How does an antibody grip a helical surface where greasy side chains lie among charged and polar ones? It must cover the former while finding partners for the latter. The target here is a MarR family winged helix-turn-helix transcriptional regulator from Ferrimonas, and the binder is an antibody Fv. All structures and binding outcomes are computed predictions, not measurements.

Target: MELLRLEKLAQTAKHFDLELNINQLWAFIMVCRNEGISSSELMQQTGLTKATASRALRLLADKVDPHRDGYHMIELRHDPKDYRVRRAYLTTKGLEVRSALEQAMQ

Starting binder: VH: EVQLVESGGGLVQPGGSLRLSCAASGFTIDESALVWVRQAPGKGLEWVAFILGISDLIYYADTMKGRFTISRDNSKNTLYLQMNSLRAEDTAVYYCTRSSFGRQTSDVWGQGTLVTVSS VL: DIQMTQSPSSLSASVGDRVTITCSASSSVDSVYWYQQKPGKSPKPWIYRTSNLESGVPSRFSGSGSGTDFTLTISSLQPEDFATYYCQHRYDFRSTFGQGTKVEIK

Modelled complex:
Amino acid sequence: MELLRLEKLAQTAKHFDLELNINQLWAFIMVCRNEGISSSELMQQTGLTKATASRALRLLADKVDPHRDGYHMIELRHDPKDYRVRRAYLTTKGLEVRSALEQAMQ
Amino acid sequence: EVQLVESGGGLVQPGGSLRLSCAASGFTIDESALVWVRQAPGKGLEWVAFILGISDLIYYADTMKGRFTISRDNSKNTLYLQMNSLRAEDTAVYYCTRSSFGRQTSDVWGQGTLVTVSS
Amino acid sequence: DIQMTQSPSSLSASVGDRVTITCSASSSVDSVYWYQQKPGKSPKPWIYRTSNLESGVPSRFSGSGSGTDFTLTISSLQPEDFATYYCQHRYDFRSTFGQGTKVEIK
Repeated sequence: MELLRLEKLAQTAKHFDLELNINQLWAFIMVCRNEGISSSELMQQTGLTKATASRALRLLADKVDPHRDGYHMIELRHDPKDYRVRRAYLTTKGLEVRSALEQAMQ
Repeated sequence: EVQLVESGGGLVQPGGSLRLSCAASGFTIDESALVWVRQAPGKGLEWVAFILGISDLIYYADTMKGRFTISRDNSKNTLYLQMNSLRAEDTAVYYCTRSSFGRQTSDVWGQGTLVTVSS
Repeated sequence: DIQMTQSPSSLSASVGDRVTITCSASSSVDSVYWYQQKPGKSPKPWIYRTSNLESGVPSRFSGSGSGTDFTLTISSLQPEDFATYYCQHRYDFRSTFGQGTKVEIK
């Protein structure tokens, strides 16, 4: 039963053309659970390094680098109270991916 | 070659029922998101219903809720739209389409099947 | 529910003209999608996520906008561009189409 749900989760991610490693999936789930999470809060809650967290967030956002698109599942916004802080929010695509993953878990 | 083919349209009286079919080839519907979209003669596109093929995630437009039922038969690779309590304003060409996950667009469309609701 | 209003409903223009079609959302959206439909044919995806051309779409087409206001522009209208164009918003797998803009060649 529980392994079937995990299989559905993996199949669902594949259908969204997601090639995420575990840390990237974890980062996305943390944004799903806590929209507005900062990069430093993500690091603290997951133990990811600054470099790994930054790469995961860029992959999930609009651009990995100037020449490669990300997945467009999150949007990074500056914190209005501290311009140096960027916070992650789901896009409309990110909300759909979340809804589909949650449905796979039933 | 990826293809969707609608069938089951026709003339029906108000209050009647009709079941539309959409046969898929070149891909499997259990790996896809599928949508019914309709277009009244000379009018624009109207989204009707959605089903995520890998799960039972289903949505309906508010105006069809309670009257229309989207379903699938994975063994026949076929999507259905059961339409009940039909009204004159349901007269339209009904398209089935595949929704792209990556780009979120309707990338494959059938040719449509005409439903006419009149006395 | 977010409503999408297109303007104009129809237009006539000459080959070579610059044509602009607008799409206004009743509240802020993160992106819109455009479809082209020729008479007697099914719609085709044309522009995704506001500004990205689908494969095979000529470079004379462009999309732009943010918030509530979005545009599709044809820089130099060609005879094959006569069609109806629909904008679309989608949220959590639900969609709303604009009413369409018919482009006719003089």

Numbering runs sequentially along each chain. Binder residues are marked heavy or light, and all others are the target's. Each trial mutates the baseline, the best design so far.

## Trial 1

Light Tyr91, in CDR-L3, rests against Leu95. Does binding survive light Tyr91 to Leu? No, it is predicted to weaken sharply, and no reliable pose emerges. Leucine may be too short to replace the ring's broad cover of Leu95.

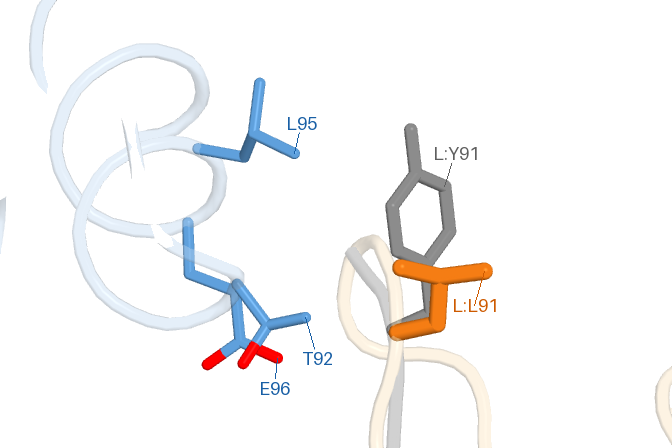
Light Tyr91 to Leu, overlaid on the baseline pose near Thr92, Leu95 and Glu96, with the old side chain gray, the new orange and the target blue. Dashes in these pictures mark polar contacts in a single prediction; the text counts only contacts that most of the models share.

## Trial 2

Heavy Ile54 (CDR-H2) touches Gln11 and His15, and heavy Phe101 (CDR-H3) touches His15 and Phe16. After heavy Ile54 to Trp and Phe101 to Leu, how well does the antibody bind? Probably far less well. With no trustworthy pose, neither mutation can be singled out.

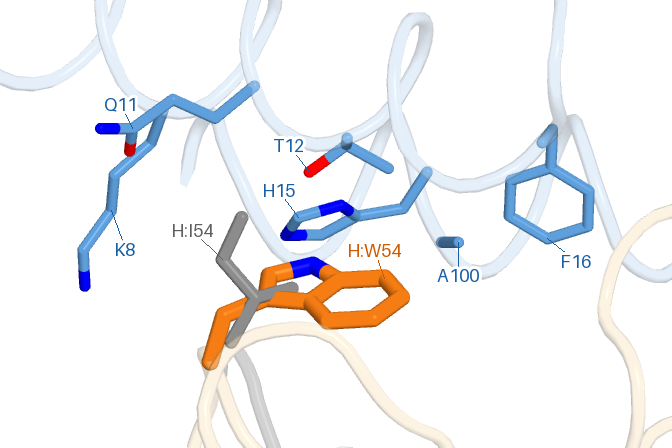
Heavy Ile54 to Trp, overlaid on the baseline pose near Gln11, Thr12 and His15.

## Trial 3

Heavy Ile54 meets Gln11 and His15, heavy Ser55 meets Gln103, and heavy Gly102 grazes Lys93. Which way do heavy Ile54 to Trp, Ser55 to Gln and Gly102 to Arg push binding? Upward, by prediction, and all three enter the baseline.

The tryptophan lies against Thr12 and His15 and hydrogen-bonds to Thr12. The glutamine keeps Gln103 and bonds to Thr12 and the Ala100 backbone, while the arginine only brushes Asp17 and Lys93. Longer side chains reaching new polar partners may explain the shared gain.

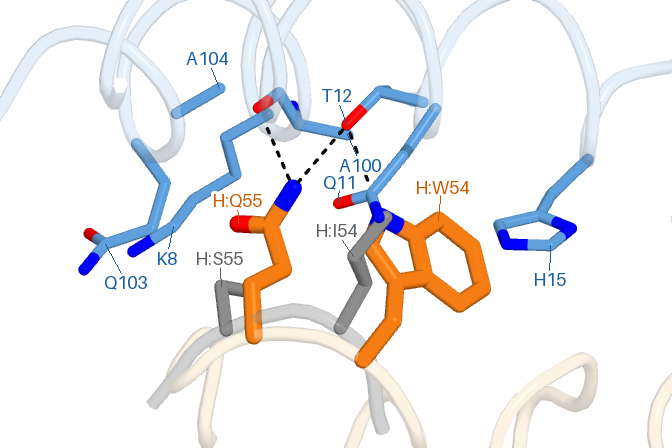
Heavy Ile54 to Trp and Ser55 to Gln, with Thr12, His15, Ala100 and Gln103.

## Trial 4

Light Phe93 touches Phe16 and Glu96, and its backbone hydrogen-bonds to Glu96. Does light Phe93 to Leu make a better binder? No, a poorer one is predicted. Leucine still touches Glu96 but loses Phe16 and the bond, suggesting that the ring is needed to span both residues.

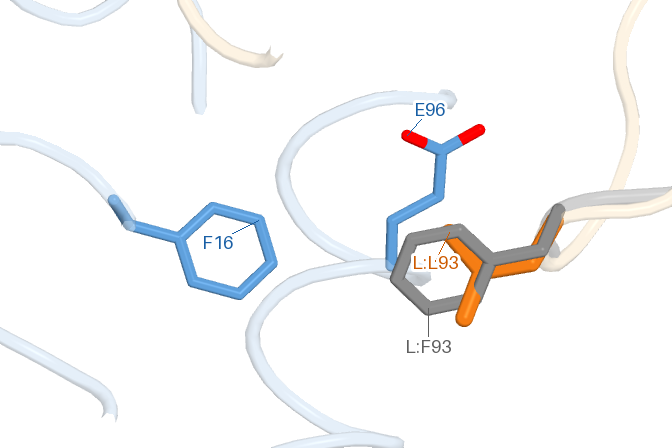
Light Phe93 to Leu, with Phe16 and Glu96.

## Trial 5

In CDR-L1, light Asp30 hydrogen-bonds to the Thr92 backbone, and light Ser31 skims Thr92. Would light Asp30 to Asn with Ser31 to Arg hurt the grip? Yes, severely in the prediction, leaving no dependable pose. Removing an acid and adding a base near Lys93 may be unfavorable.

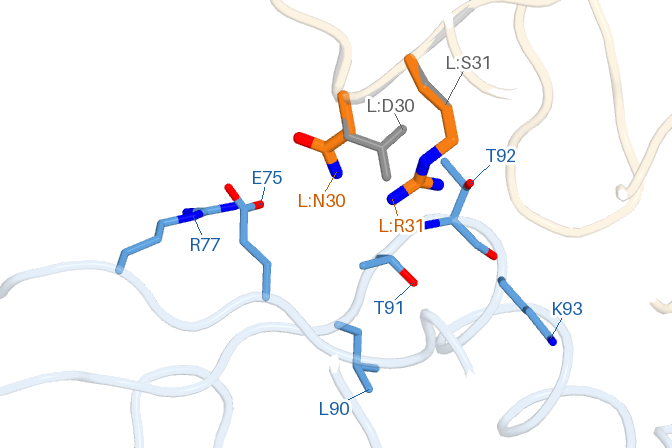
Light Asp30 to Asn and Ser31 to Arg, overlaid on the baseline pose near Thr91, Thr92 and Lys93.

## Trial 6

Light Arg90 forms a salt bridge with Glu96, while light Asp92 touches Leu95 and hydrogen-bonds to Ser99. How do light Arg90 to Tyr and Asp92 to Glu affect recognition? Predicted recognition suffers greatly, and the pose is uncertain. Tyrosine cannot form the salt bridge, and the longer acid may overshoot Ser99.

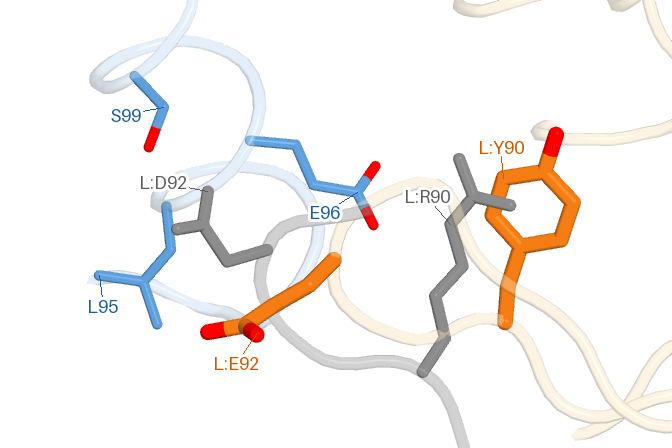
Light Arg90 to Tyr and Asp92 to Glu, with Leu95, Glu96 and Ser99.

## Trial 7

Heavy Glu31 (CDR-H1) and heavy Trp54 both touch His15, and the latter bonds to Thr12. Does binding survive heavy Glu31 to Thr and Trp54 to Gln intact? No, it is expected to weaken. The threonine's backbone bonds to His15 and the glutamine bonds to Gln11, but these apparently fail to repay the lost packing and hydrogen bonds.

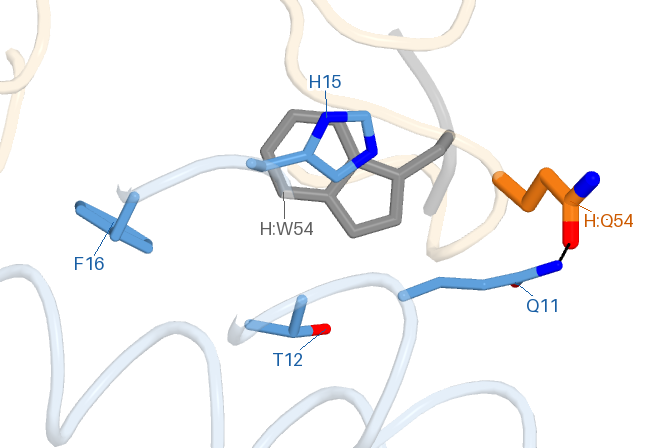
Heavy Trp54 to Gln, with Gln11, Thr12 and His15.

## Trial 8

Heavy Trp54 covers Thr12 and His15, while heavy Gln55 reaches Thr12, Ala100 and Gln103. How well does the antibody bind after heavy Trp54 to Val and Gln55 to Asn? Probably about as well, so the baseline stays. Both residues lose their Thr12 bonds but make backbone bonds, to Lys8 and Gln103 respectively. Valine still covers Thr12 and His15, and asparagine keeps the Ala100 bond, which may be enough.

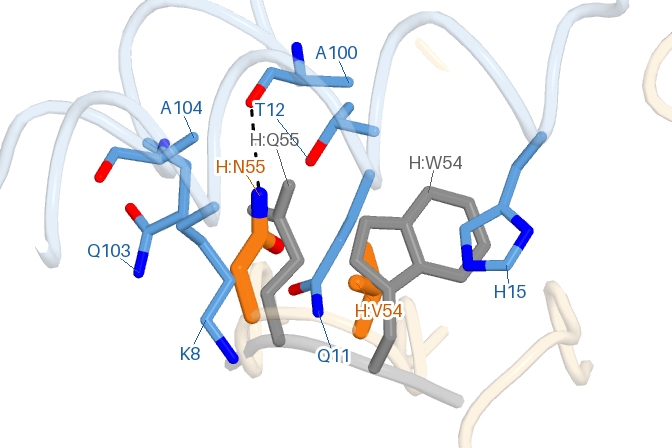
Heavy Trp54 to Val and Gln55 to Asn, with Lys8, Thr12, His15, Ala100 and Gln103.

## Trial 9

Heavy Trp54 contacts Thr12 and His15, light Asp92 contacts Leu95 and Ser99, and light Phe93 contacts Phe16 and Glu96. Where do heavy Trp54 to His, light Asp92 to Val and light Phe93 to Glu push binding? Steeply downward, by prediction, with no credible pose. Valine's side chain cannot bond to Ser99, and the new acid may repel Glu96.

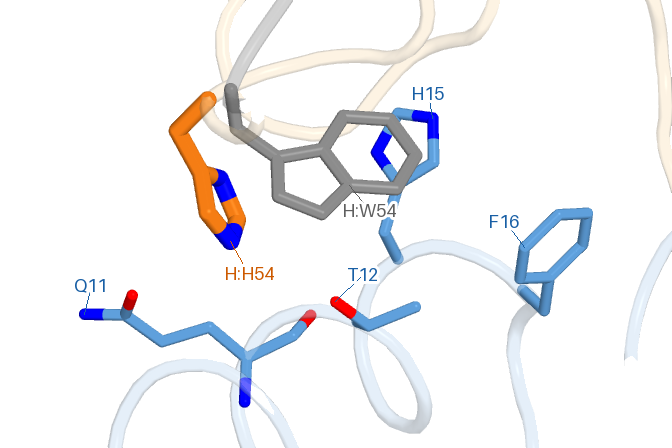
Heavy Trp54 to His, with Gln11, Thr12 and His15.

## Trial 10

Heavy Phe101 leans on His15 and Phe16, and heavy Arg102 brushes Asp17 and Lys93. Do heavy Phe101 to His and Arg102 to Phe improve on the baseline? No, the modelled binder is poorer. The histidine keeps only Phe16, and the phenylalanine only grazes Lys93. Reduced nonpolar cover or lost charge near Asp17 could be responsible.

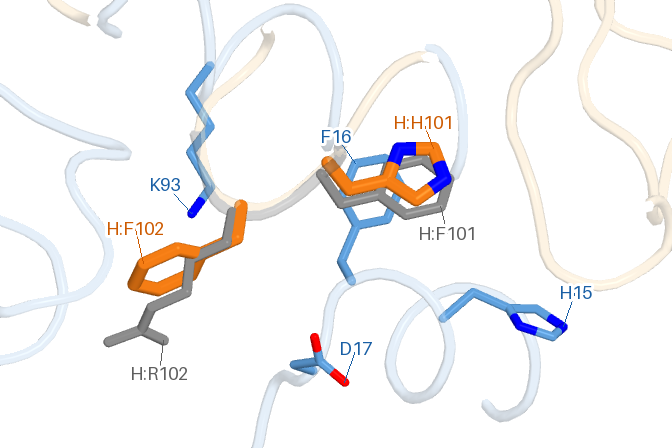
Heavy Phe101 to His and Arg102 to Phe, with His15, Phe16, Asp17 and Lys93.

## Trial 11

Heavy Trp54 and heavy Phe101 flank His15, and light Asp92 bonds to Ser99. Would heavy Trp54 to Leu, heavy Phe101 to Thr and light Asp92 to Trp loosen the grip? Yes, the predicted loss is large, and no pose is convincing. Less cover on His15 and crowding near Ser99 are both plausible causes.

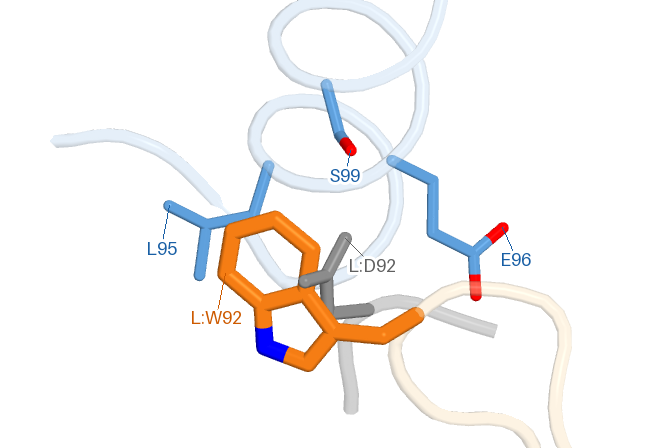
Light Asp92 to Trp, with Leu95, Glu96 and Ser99.

## Trial 12

Light Phe93 spans Phe16 and Glu96. What does light Phe93 to Lys do to recognition? Predicted recognition falls sharply, without a reliable pose. Although lysine could pair with Glu96, this spot seems to need an aromatic surface more than a charge.

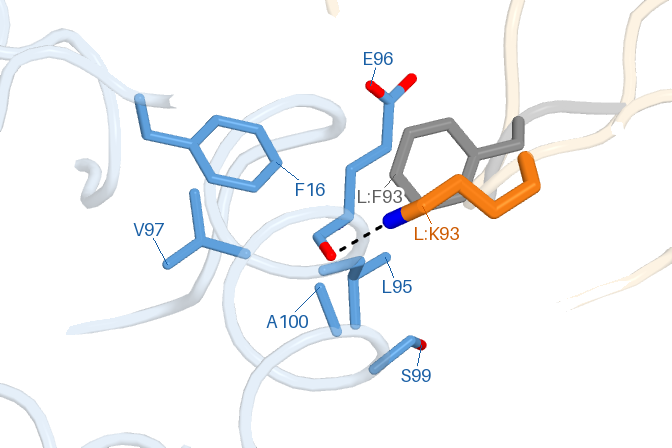
Light Phe93 to Lys, with Phe16 and Glu96.

## Trial 13

Heavy Ser99 has no lasting target contact, and light Asp30 bonds to the Thr92 backbone. Does binding survive heavy Ser99 to Tyr and light Asp30 to Glu? Yes, it is predicted to improve, and both join the baseline.

The tyrosine lies against Glu96 and hydrogen-bonds to it, as heavy Gln104 loses its bond there. The glutamate keeps the backbone bond and adds Thr91 and the Thr92 side chain. Extra reach at either position could explain the gain.

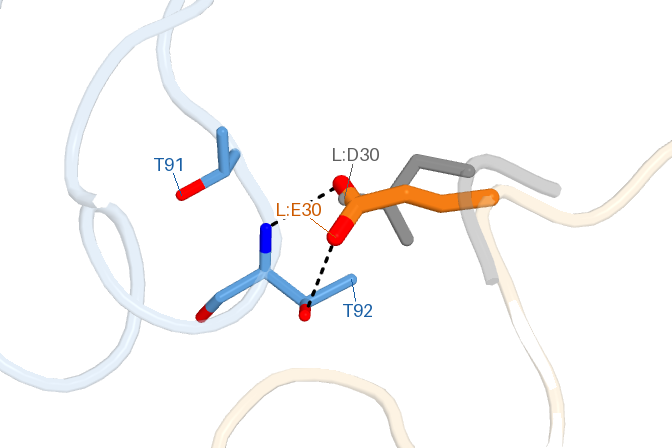
Light Asp30 to Glu, with Thr91 and Thr92.

## Trial 14

Light Phe93 still meets Phe16 and Glu96. After light Phe93 to Pro, how well does the antibody bind? Probably less well. Proline touches Glu96 but loses Phe16 and the backbone bond, and light Tyr91 and Asp92 slip off Leu95. The aromatic ring may help seat the whole loop.

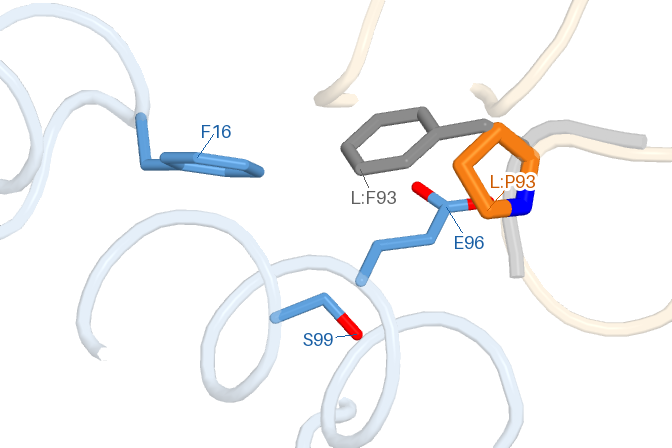
Light Phe93 to Pro, with Phe16, Glu96 and Ser99.

## Trial 15

Heavy Tyr59 grazes Ser99, heavy Tyr99 bonds to Glu96, and light Arg90 now only skims Thr92 and Glu96. Which way do heavy Tyr59 to Phe, heavy Tyr99 to Glu and light Arg90 to Pro move binding? Far downward, by prediction. The phenylalanine makes no steady contact, the proline just brushes Thr92, and heavy Leu57 leaves Ser99 and Gln103. The glutamate sits near Glu96, so repulsion probably contributes.

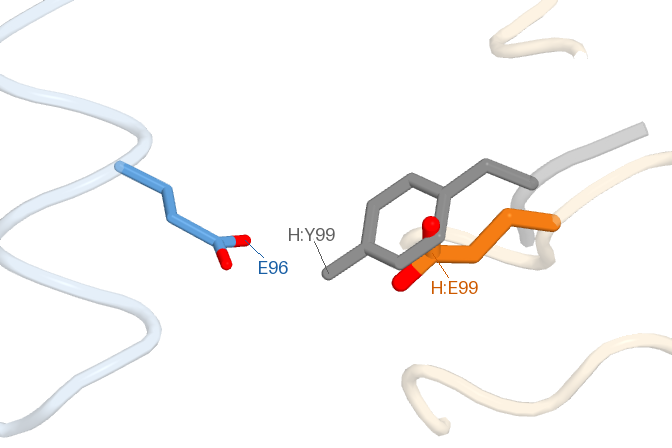
Heavy Tyr99 to Glu, with Glu96.

## Trial 16

Heavy Phe101 rests on His15 and Phe16. Does heavy Phe101 to Leu give a better binder? Yes, by prediction, and it becomes the baseline. Leucine keeps both contacts, and heavy Gln104 now touches Glu96, so a smaller nonpolar group may let the loop settle. This mutation was also in the unsuccessful pair of trial 2, which suggests that its effect depends on surrounding residues.

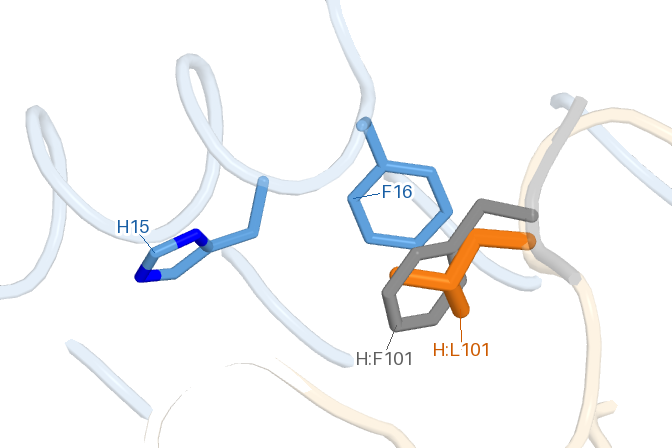
Heavy Phe101 to Leu, with His15 and Phe16.

## Trial 17

Heavy Tyr99 lies against Glu96 and hydrogen-bonds to it. Would heavy Tyr99 to Arg hurt the grip? Yes, binding is expected to weaken. Arginine forms a salt bridge with Glu96, but an exposed ion pair may be worth less than tyrosine's combined packing and hydrogen bond.

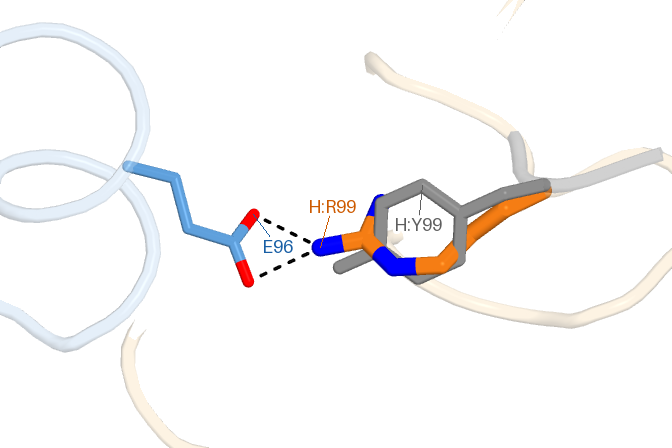
Heavy Tyr99 to Arg, with Glu96.

## What the target wants

The best design comes from trial 16 and is predicted to bind far better than the start. It carries heavy Trp54, Gln55, Tyr99, Leu101 and Arg102, plus light Glu30.

Final binder: VH: EVQLVESGGGLVQPGGSLRLSCAASGFTIDESALVWVRQAPGKGLEWVAFILGWQDLIYYADTMKGRFTISRDNSKNTLYLQMNSLRAEDTAVYYCTRYSLRRQTSDVWGQGTLVTVSS VL: DIQMTQSPSSLSASVGDRVTITCSASSSVESVYWYQQKPGKSPKPWIYRTSNLESGVPSRFSGSGSGTDFTLTISSLQPEDFATYYCQHRYDFRSTFGQGTKVEIK

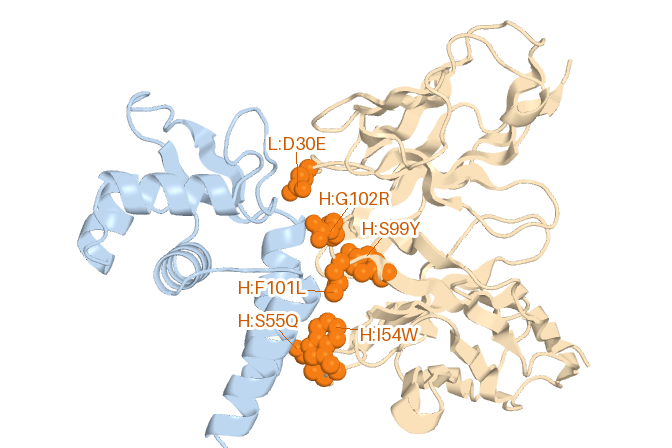
The final complex, with the target pale blue, the binder pale orange and the mutated side chains as orange spheres.

The predictions favor nonpolar cover over Thr12, His15 and Phe16, from tryptophan at heavy 54 and leucine at heavy 101. An amide at heavy 55 reaches the Ala100 backbone, and valine with asparagine serves about as well at 54 and 55. Aromatic rings suit light 91 against Leu95, light 93 across Phe16 and Glu96, and heavy 99, where tyrosine also bonds to Glu96.

Around these, the favored design places acids at light 30 for Thr92 and light 92 for Ser99, and heavy Arg102 ends up in a salt bridge with Asp17, though none of these is tested alone. The predictions argue against replacing either light-chain ring, putting acids beside Glu96, or trading close packing for an opposite charge.